# Mutating a helical minibinder against a YlxP-like protein

The target is a YlxP-like protein from Persephonella hydrogeniphila, or possibly one domain of it. Its binding site is a largely hydrophobic face of beta strands, dotted with serines and bordered by loops.

Target sequence: MIIGSIIFDFHIPYSNSLKEKRMVVRSVKEKLKSKFNVSVSEVGNQDLWQSAQIAVVTVAPDQKQVEKVMQNVINFVEANFPELHINIYKELI

Starting binder, 65 residues: MKKAIIAIYKLAEEALKREEKNLKEQAKKAEGKEKKKIKKELKAAKKLLKKLVEFLEEQEKEENS

Modelled complex:
Amino acid sequence: MIIGSIIFDFHIPYSNSLKEKRMVVRSVKEKLKSKFNVSVSEVGNQDLWQSAQIAVVTVAPDQKQVEKVMQNVINFVEANFPELHINIYKELI
Amino acid sequence: MKKAIIAIYKLAEEALKREEKNLKEQAKKAEGKEKKKIKKELKAAKKLLKKLVEFLEEQEKEENS
């Protein structure tokens, strides 16, 4: 049993309020939960208007399956949120 | 950095609890070798969940001391 985590550092250049940023974060979280069996939460930059740090966690029986899910999550975020500037940090726990 | 790590481990706890529940349901429907495989995965999930809970409890103690 392997745990994989991704930290997305999002920059949202068009956001002009905490409310606008939180709507983007909510959209990311809901779409990921809808598409993947993952746990998702904002874990940093909660008070920033144009930045969000979101963690995505998945569990699978082995490293290959975990890595496949993590890559699919990354590809999905890049495809569905092309307007976001993203830095990605991956780790197995 | 430490706060982010704790948040990630709390998400891992949530994910493992959900997987434990899913594996229990799968084991009820499975037979033979498949059931044995699912029960092995369930045991691994429970063991890993225990380790995560112990880690989180230690981090809570360090914050409060």

The binder's first helix lies across the strands, while its second meets target Met1, Ile3 and Pro61. All structures and binding changes are computed, not measured, and reflect how a structure prediction model rates each variant's interface. Each design mutates the current lead, the best binder so far.

## Lysine 3 to proline, alanine 4 to threonine

Problem: Early in the binder's first helix, Lys3 has no lasting contact and Ala4 grazes target Gln53. What do proline and threonine do here?

Solution: The pair is predicted to be beneficial and is carried forward. Binder Thr4 rests against target Val43, while Pro3 makes no stable contact. Threonine's methyl group may extend the hydrophobic interface, though neither mutation is tested alone.

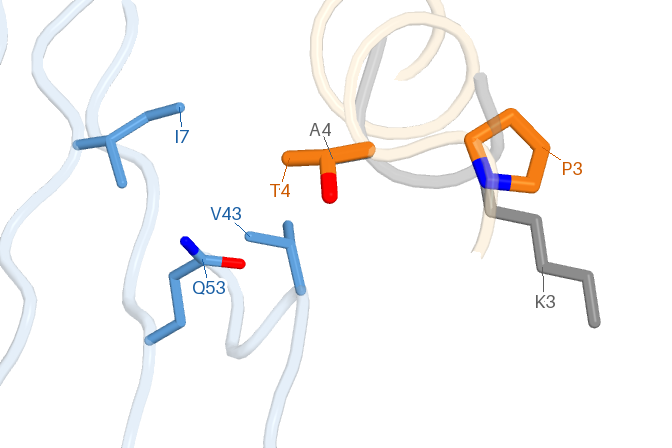
Lysine 3 to proline and alanine 4 to threonine, old side chains gray and new orange, with target Ile7, Val43 and Gln53 in blue. Each close-up shows one of several predicted models, with close polar atoms joined by dashes; the text follows the consensus of the predictions, so the two can differ.

## Alanine 15 to glutamine, lysine 37 to arginine, glutamate 41 to aspartate

Problem: Binder Ala15 just reaches target Ser39, Val57 and Val59. On the second helix, Lys37 has no target partner and Glu41 meets target Pro61. How does replacing all three fare?

Solution: The modelled interaction gets stronger, and this becomes the current lead. Binder Gln15 hydrogen bonds to the side chains and backbone of target Asn37 and Ser39, and lies against Val38, Thr58 and Val59. The other mutations leave contacts unchanged, so glutamine filling a partly polar space is the likeliest cause.

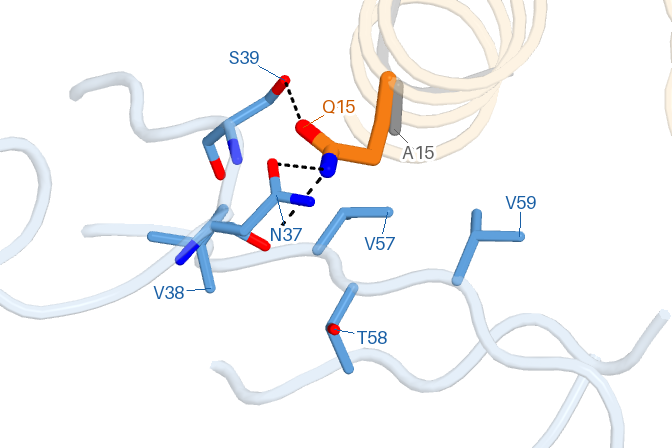
Alanine 15 to glutamine, with target Asn37, Ser39 and Val59.

## Glutamate 14 to glutamine, leucine 48 to phenylalanine

Problem: Binder Glu14 brushes target Ser39, and Leu48 covers target Met1 and Ile3. What follows from removing a charge and adding a ring?

Solution: The design ranks far lower and is dropped. Both positions keep their partners, so the contacts do not explain the fall.

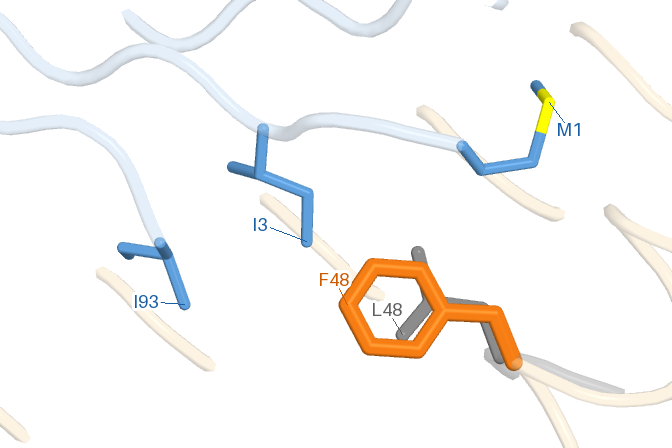
Leucine 48 to phenylalanine, with target Met1, Ile3 and Ile93.

## Glutamine 15 to serine, aspartate 41 to tyrosine, glutamine 59 to methionine

Problem: Binder Gln15 bonds to target Asn37 and Ser39, Asp41 meets target Pro61, and Gln59 has no lasting contact. What happens when they change together?

Solution: The mutations are predicted to impair binding and are not kept. Binder Ser15 bonds to target Ser39 and the Val57 backbone but loses Asn37, Val38 and Thr58. Binder Tyr41 and Met59 find no new partners, which points tentatively to serine's shorter reach.

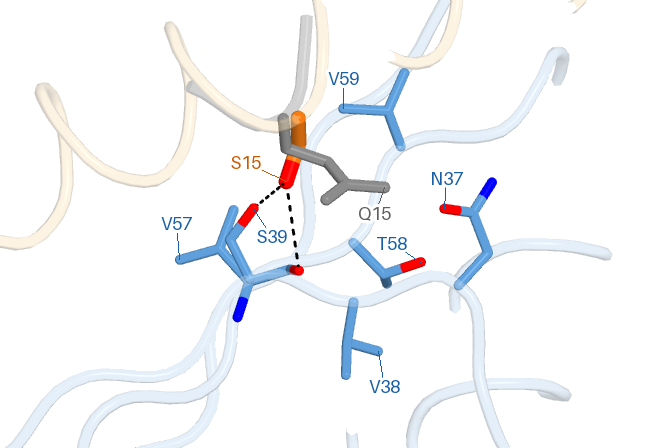
Glutamine 15 to serine, with target Asn37, Ser39 and Val57.

## Leucine 11 to asparagine, glutamate 14 to tyrosine

Problem: Binder Leu11 nestles among target Ser39, Val40, Ser41, Ala55 and Val57, while Glu14 grazes target Ser39. How do an amide and an aromatic ring compare?

Solution: They are predicted to be strongly deleterious, so the current lead stays. The binder cannot be placed reliably. Burying polar asparagine in a largely nonpolar patch is a plausible cost, though tyrosine may contribute.

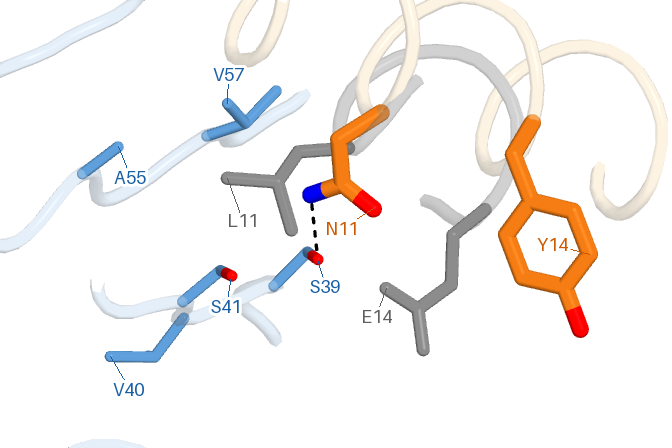
Leucine 11 to asparagine and glutamate 14 to tyrosine, with target Ser39, Ala55 and Val57.

## Leucine 11 to phenylalanine, glutamate 19 to asparagine

Problem: Binder Leu11 occupies that central patch, and Glu19 lightly touches target Asn37. What if position 11 grows but stays hydrophobic, and 19 loses its charge?

Solution: The design ranks much lower and is discarded. No dependable binding arrangement emerges, so crowding by the ring is only a guess.

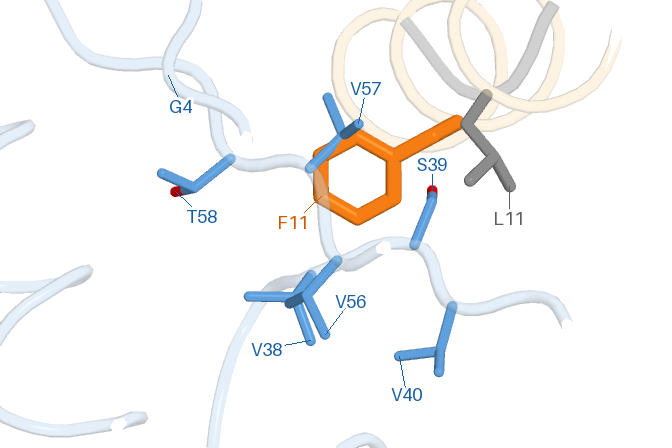
Leucine 11 to phenylalanine, overlaid on the earlier pose, with target Ser39, Val40 and Val57.

## Leucine 11 to phenylalanine, glutamate 19 to lysine

Problem: With binder Leu11 on the strands and Glu19 near target Asn37, what does pairing the same ring with a positive charge do?

Solution: Predicted binding is again severely impaired, with placement uncertain, and the current lead holds. Phenylalanine is common to both designs, suggesting that the patch needs leucine's shape as well as its hydrophobicity.

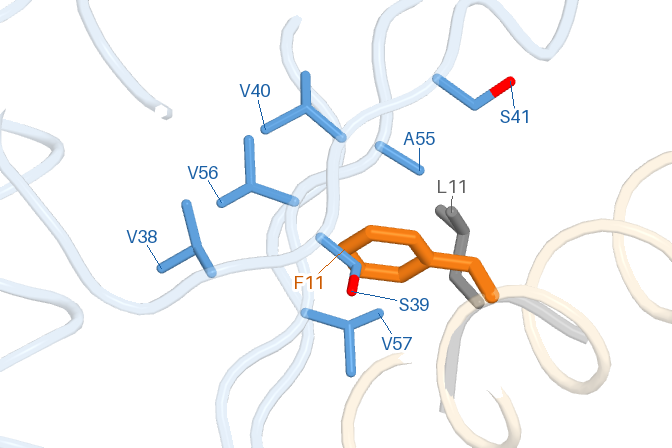
Leucine 11 to phenylalanine, superimposed on the earlier pose, with target Ser41, Ala55 and Val57.

## Glutamate 19 to alanine, leucine 52 to valine

Problem: Binder Glu19 skims target Asn37, and Leu52 on the second helix has no consistent contact. What does shortening both do?

Solution: It is predicted to improve binding, and both mutations join the current lead. Binder Ala19 has no stable contact, and Val52 grazes target Ile3. Binder Gln15 trades its bonds to target Asn37 and the Ser39 backbone for packing against Ser39 and Val57. A closer fit on the strands may explain the gain, but neither mutation can be singled out.

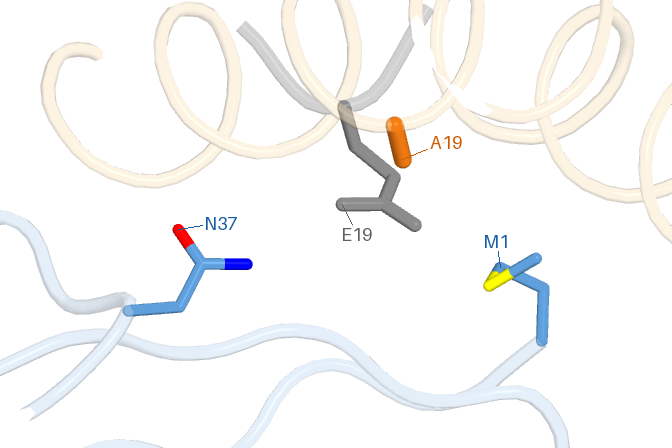
Glutamate 19 to alanine, with target Met1 and Asn37.

## Glutamate 25 to arginine, glutamine 59 to methionine

Problem: Neither binder Glu25 nor Gln59 steadily touches the target. Do a charge reversal and a nonpolar side chain matter here?

Solution: The pair is predicted to be neutral and is not adopted. Neither new residue engages the target, which probably explains the tolerance.

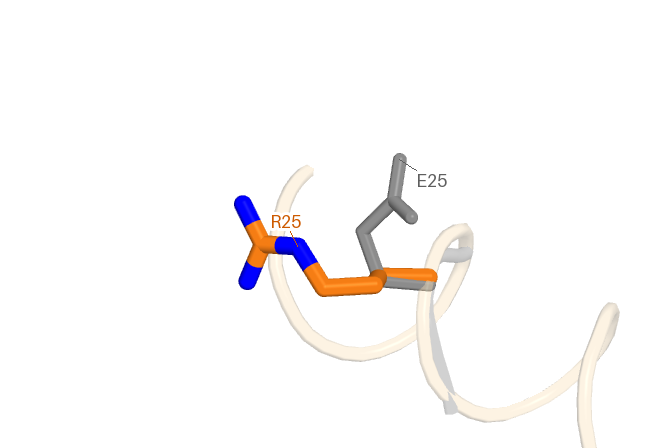
Glutamate 25 to arginine, with no target residue near enough to draw.

## Alanine 44 to serine, leucine 48 to threonine

Problem: Binder Ala44 brushes target Met1, and Leu48 lies on target Met1 and Ile3. How do two hydroxyl groups fare at this edge?

Solution: The design ranks about level, leaving the current lead in place. Binder Ser44 bonds to the backbone of target Met1, Thr48 keeps leucine's partners, and Leu16 gains contact with target Met1. The new hydrogen bond may merely replace one to water.

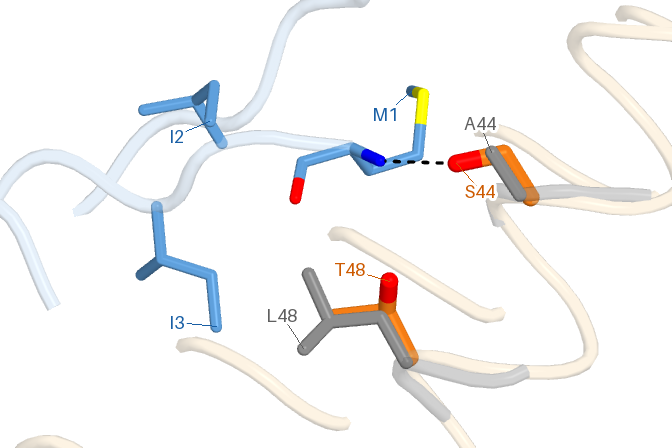
Alanine 44 to serine and leucine 48 to threonine, with target Met1, Ile2 and Ile3.

## Threonine 4 to valine, alanine 7 to valine, arginine 18 to serine

Problem: Binder Thr4 and Ala7 both contact target Val43, while Arg18 bonds to target Asn37. What do two valines and a serine bring?

Solution: The modelled interaction hardly changes, and none is kept. Both valines meet target Val43, but the bond to Asn37 disappears and binder Ile8 leaves target Ile7. These contacts may be minor, or gains and losses may cancel.

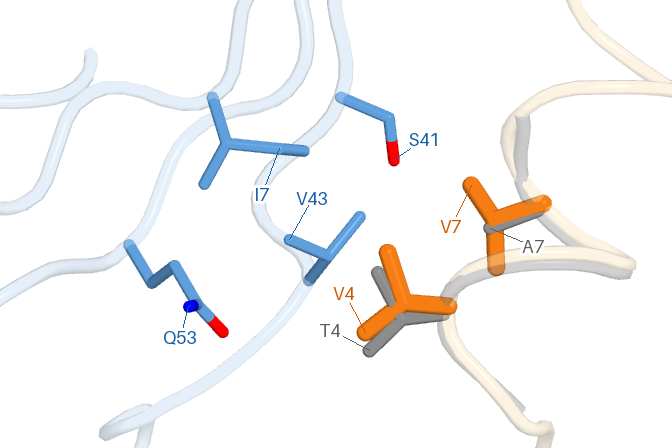
Threonine 4 to valine and alanine 7 to valine, with target Ile7, Val43 and Gln53.

## Glutamate 14 to leucine, glutamine 15 to arginine, arginine 18 to leucine

Problem: Binder Glu14 and Gln15 now both bond to target Ser39, and Arg18 to target Asn37. What comes of recasting this polar cluster?

Solution: The modelled interaction gets much weaker, and the design is set aside. Binder Arg15 bonds to target Ser39 and the Val38 backbone, but the leucine side chains cannot hydrogen bond. Those lost bonds, arginine's bulk or both may be responsible.

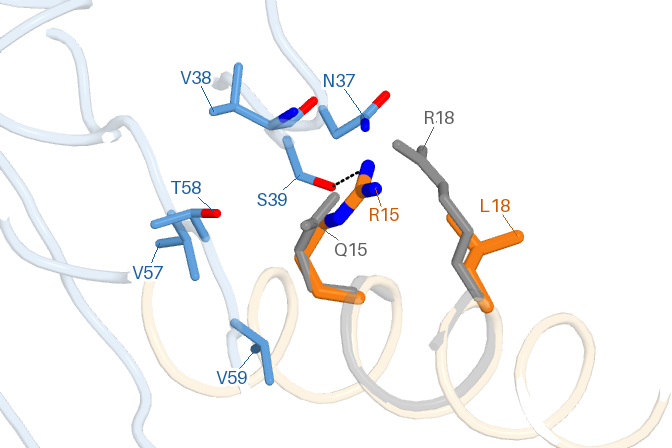
Glutamine 15 to arginine and arginine 18 to leucine, with target Asn37, Val38 and Ser39.

## Alanine 7 to isoleucine, isoleucine 8 to phenylalanine, glutamine 15 to tryptophan

Problem: Binder Ala7 meets target Val43, Ile8 covers target Ser5 and Ile7, and Gln15 bridges target Ser39 and Val59. How do larger hydrophobic residues perform?

Solution: They are predicted to be highly deleterious and are rejected. Binder Phe8 adds contacts with target Ala55, Val57 and Ile93, but Trp15 lacks the bond to target Ser39. Binder Leu11, Leu16 and Asp41 all lose contacts, suggesting that the bulk displaces the helices.

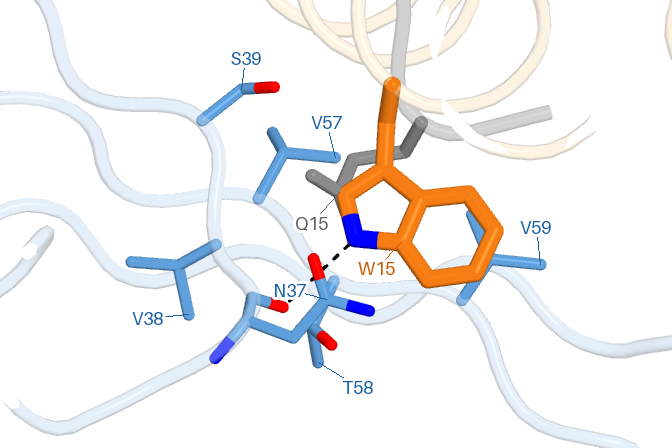
Glutamine 15 to tryptophan, with target Asn37, Ser39 and Val59.

## Lysine 29 to asparagine, leucine 48 to threonine

Problem: Binder Lys29 has no regular partner, while Leu48 touches target Met1 and Ile3. What do smaller polar replacements do?

Solution: The predicted effect is neutral, and the current lead remains. Binder Asn29 stays unengaged, Thr48 keeps the packing and bonds to the backbone of target Met1, and Leu16 also reaches that residue. Position 48 apparently does not require leucine.

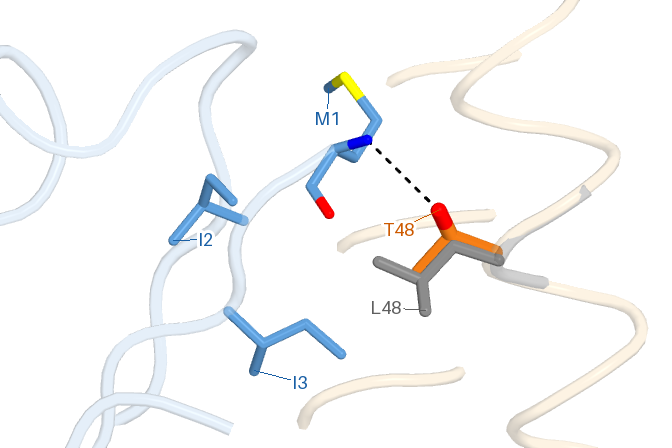
Leucine 48 to threonine, with target Met1, Ile2 and Ile3.

## Isoleucine 8 to methionine, tyrosine 9 to phenylalanine

Problem: Binder Ile8 sits on target Ser5 and Ile7, and Tyr9 on target Ile93. How do two conservative mutations rank?

Solution: The design ranks lower and is not retained. Binder Met8 loses target Ser5, while Phe9 keeps its partner and Ala44 settles against target Met1. Flexible methionine may fit less snugly than branched isoleucine, though tyrosine's missing hydroxyl could also matter.

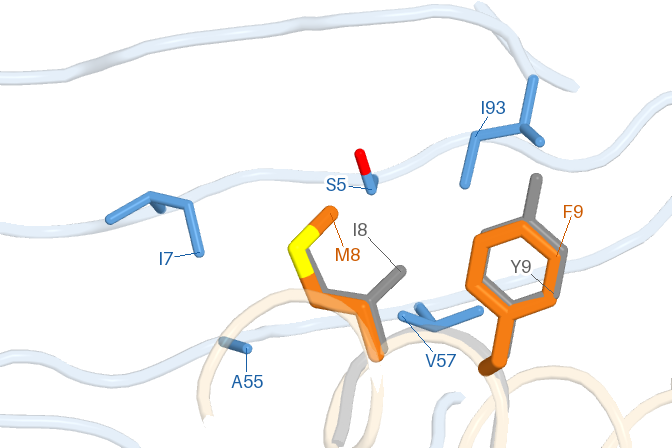
Isoleucine 8 to methionine and tyrosine 9 to phenylalanine, with target Ser5, Ile7 and Ile93.

## Leucine 11 to asparagine, alanine 44 to leucine

Problem: Binder Leu11 fills the central patch, and Ala44 just reaches target Met1. What if the centre turns polar and the edge more hydrophobic?

Solution: This is predicted to impair binding greatly, so the current lead stands. Binder Asn11 bonds to target Ser41 but loses Val40 and Ala55. Binder Leu44 adds no contact, and Asp41 leaves target Pro61. A hydrogen bond seems a poor substitute for leucine's packing.

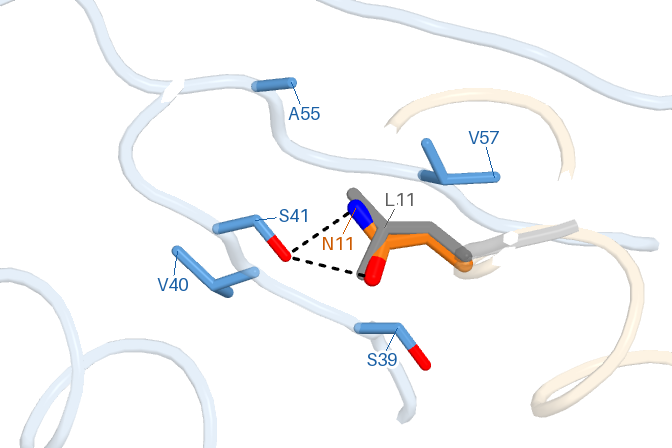
Leucine 11 to asparagine, with target Val40, Ser41 and Ala55.

## Alanine 12 to valine, glutamine 15 to tyrosine, leucine 16 to valine

Problem: Binder Ala12 faces target Ile3, Gln15 bonds to target Ser39, and Leu16 rests on target Val59. What does redistributing their bulk do?

Solution: The design ranks far lower and is abandoned. Its placement is too uncertain to read contacts from. Crowding at position 12 or 15 is possible, as is lost packing at 16.

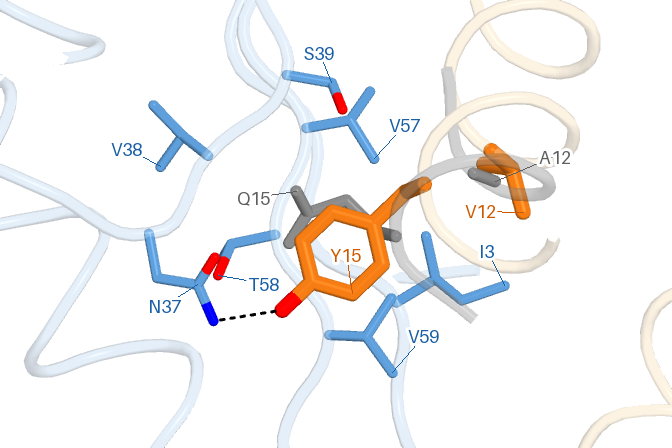
Alanine 12 to valine and glutamine 15 to tyrosine, with target Ile3, Ser39 and Val59.

## Glutamate 14 to aspartate, leucine 23 to proline

Problem: Binder Glu14 bonds to target Ser39, and Leu23 skims target Met1. How does the first helix take a shorter acid and a proline?

Solution: The modelled interaction gets far weaker, and neither mutation is kept. Binder Asp14 retains the bond, but Pro23 has no lasting contact and Arg18 loses target Asn37. Unlike Pro3 near the binder's tip, this proline may distort the helix, although aspartate cannot be cleared.

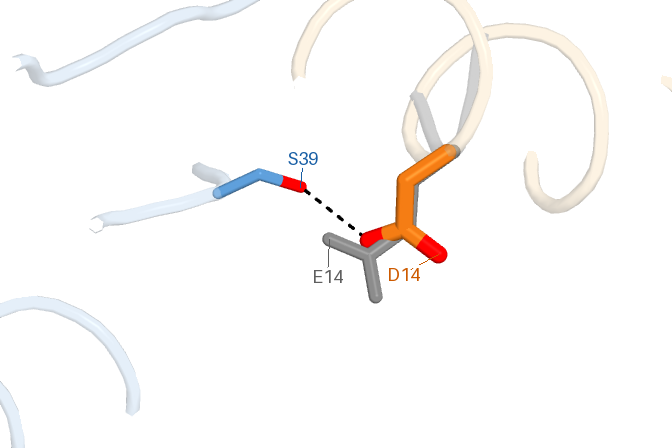
Glutamate 14 to aspartate, with target Ser39.

## Glutamine 15 to glycine, valine 52 to arginine

Problem: Binder Gln15 spans target Val38, Ser39 and Val57 through Val59, while Val52 brushes target Ile3. What follows from removing one side chain and lengthening the other?

Solution: The pair is predicted to be strongly deleterious and is dropped. Binder Gly15 has only a backbone bond to target Ser39, Arg52 bonds to the backbone of target Ile93, and Asp41 loses target Pro61. Lost packing and glycine's low helix propensity probably contribute, and arginine may too.

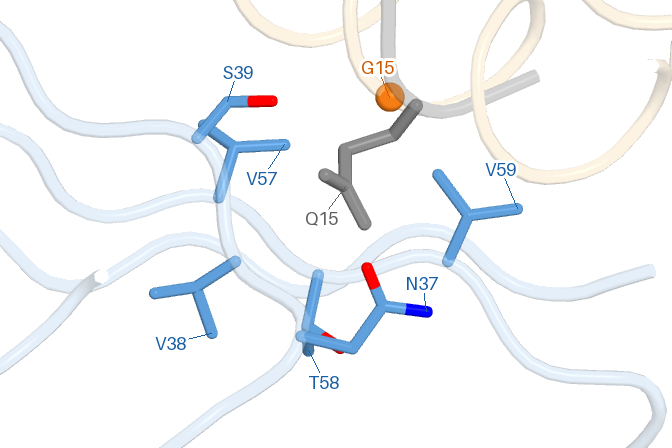
Glutamine 15 to glycine, with target Val38, Ser39 and Val59.

## What this target wants from a binder

The best design ranks far higher than the start and has a confidently predicted interface. It is the one completed by glutamate 19 to alanine and leucine 52 to valine, and it also carries Pro3, Thr4, Gln15, Arg37 and Asp41.

Final binder: MKPTIIAIYKLAEEQLKRAEKNLKEQAKKAEGKEKKRIKKDLKAAKKLLKKVVEFLEEQEKEENS

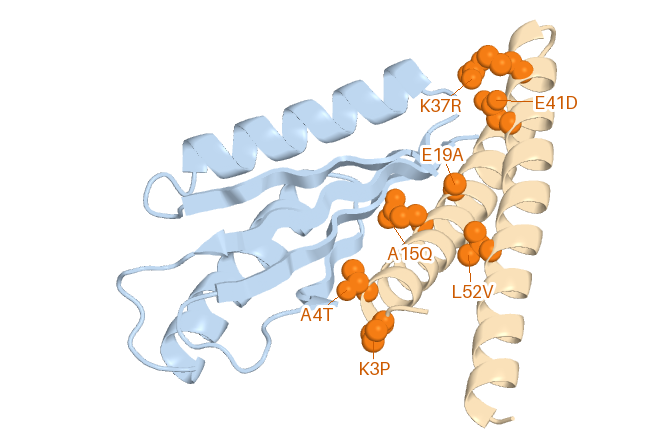
The final complex, target pale blue and binder pale orange, with side chains that differ from the start as orange spheres.

The predictions favor an interface carried by the binder's first helix, with leucine at 11 against target Val40, Ala55 and Val57, and glutamine at 15 combining packing with a bond to target Ser39. Around these, they favor Ile8 over target Ser5 and Ile7, modest side chains at 4 and 7 beside target Val43, and Glu14 bonding to target Ser39. The edges appear more forgiving: binder position 48 accepts leucine or threonine, and Arg18 is lost in one neutral design.

Because the mutations come in groups, individual blame is uncertain, but every design replacing binder Leu11, Glu14 or Gln15 ranks lower. The predictions argue against polar or aromatic residues at 11, much smaller or bulkier ones at 15, and proline deep within the first helix.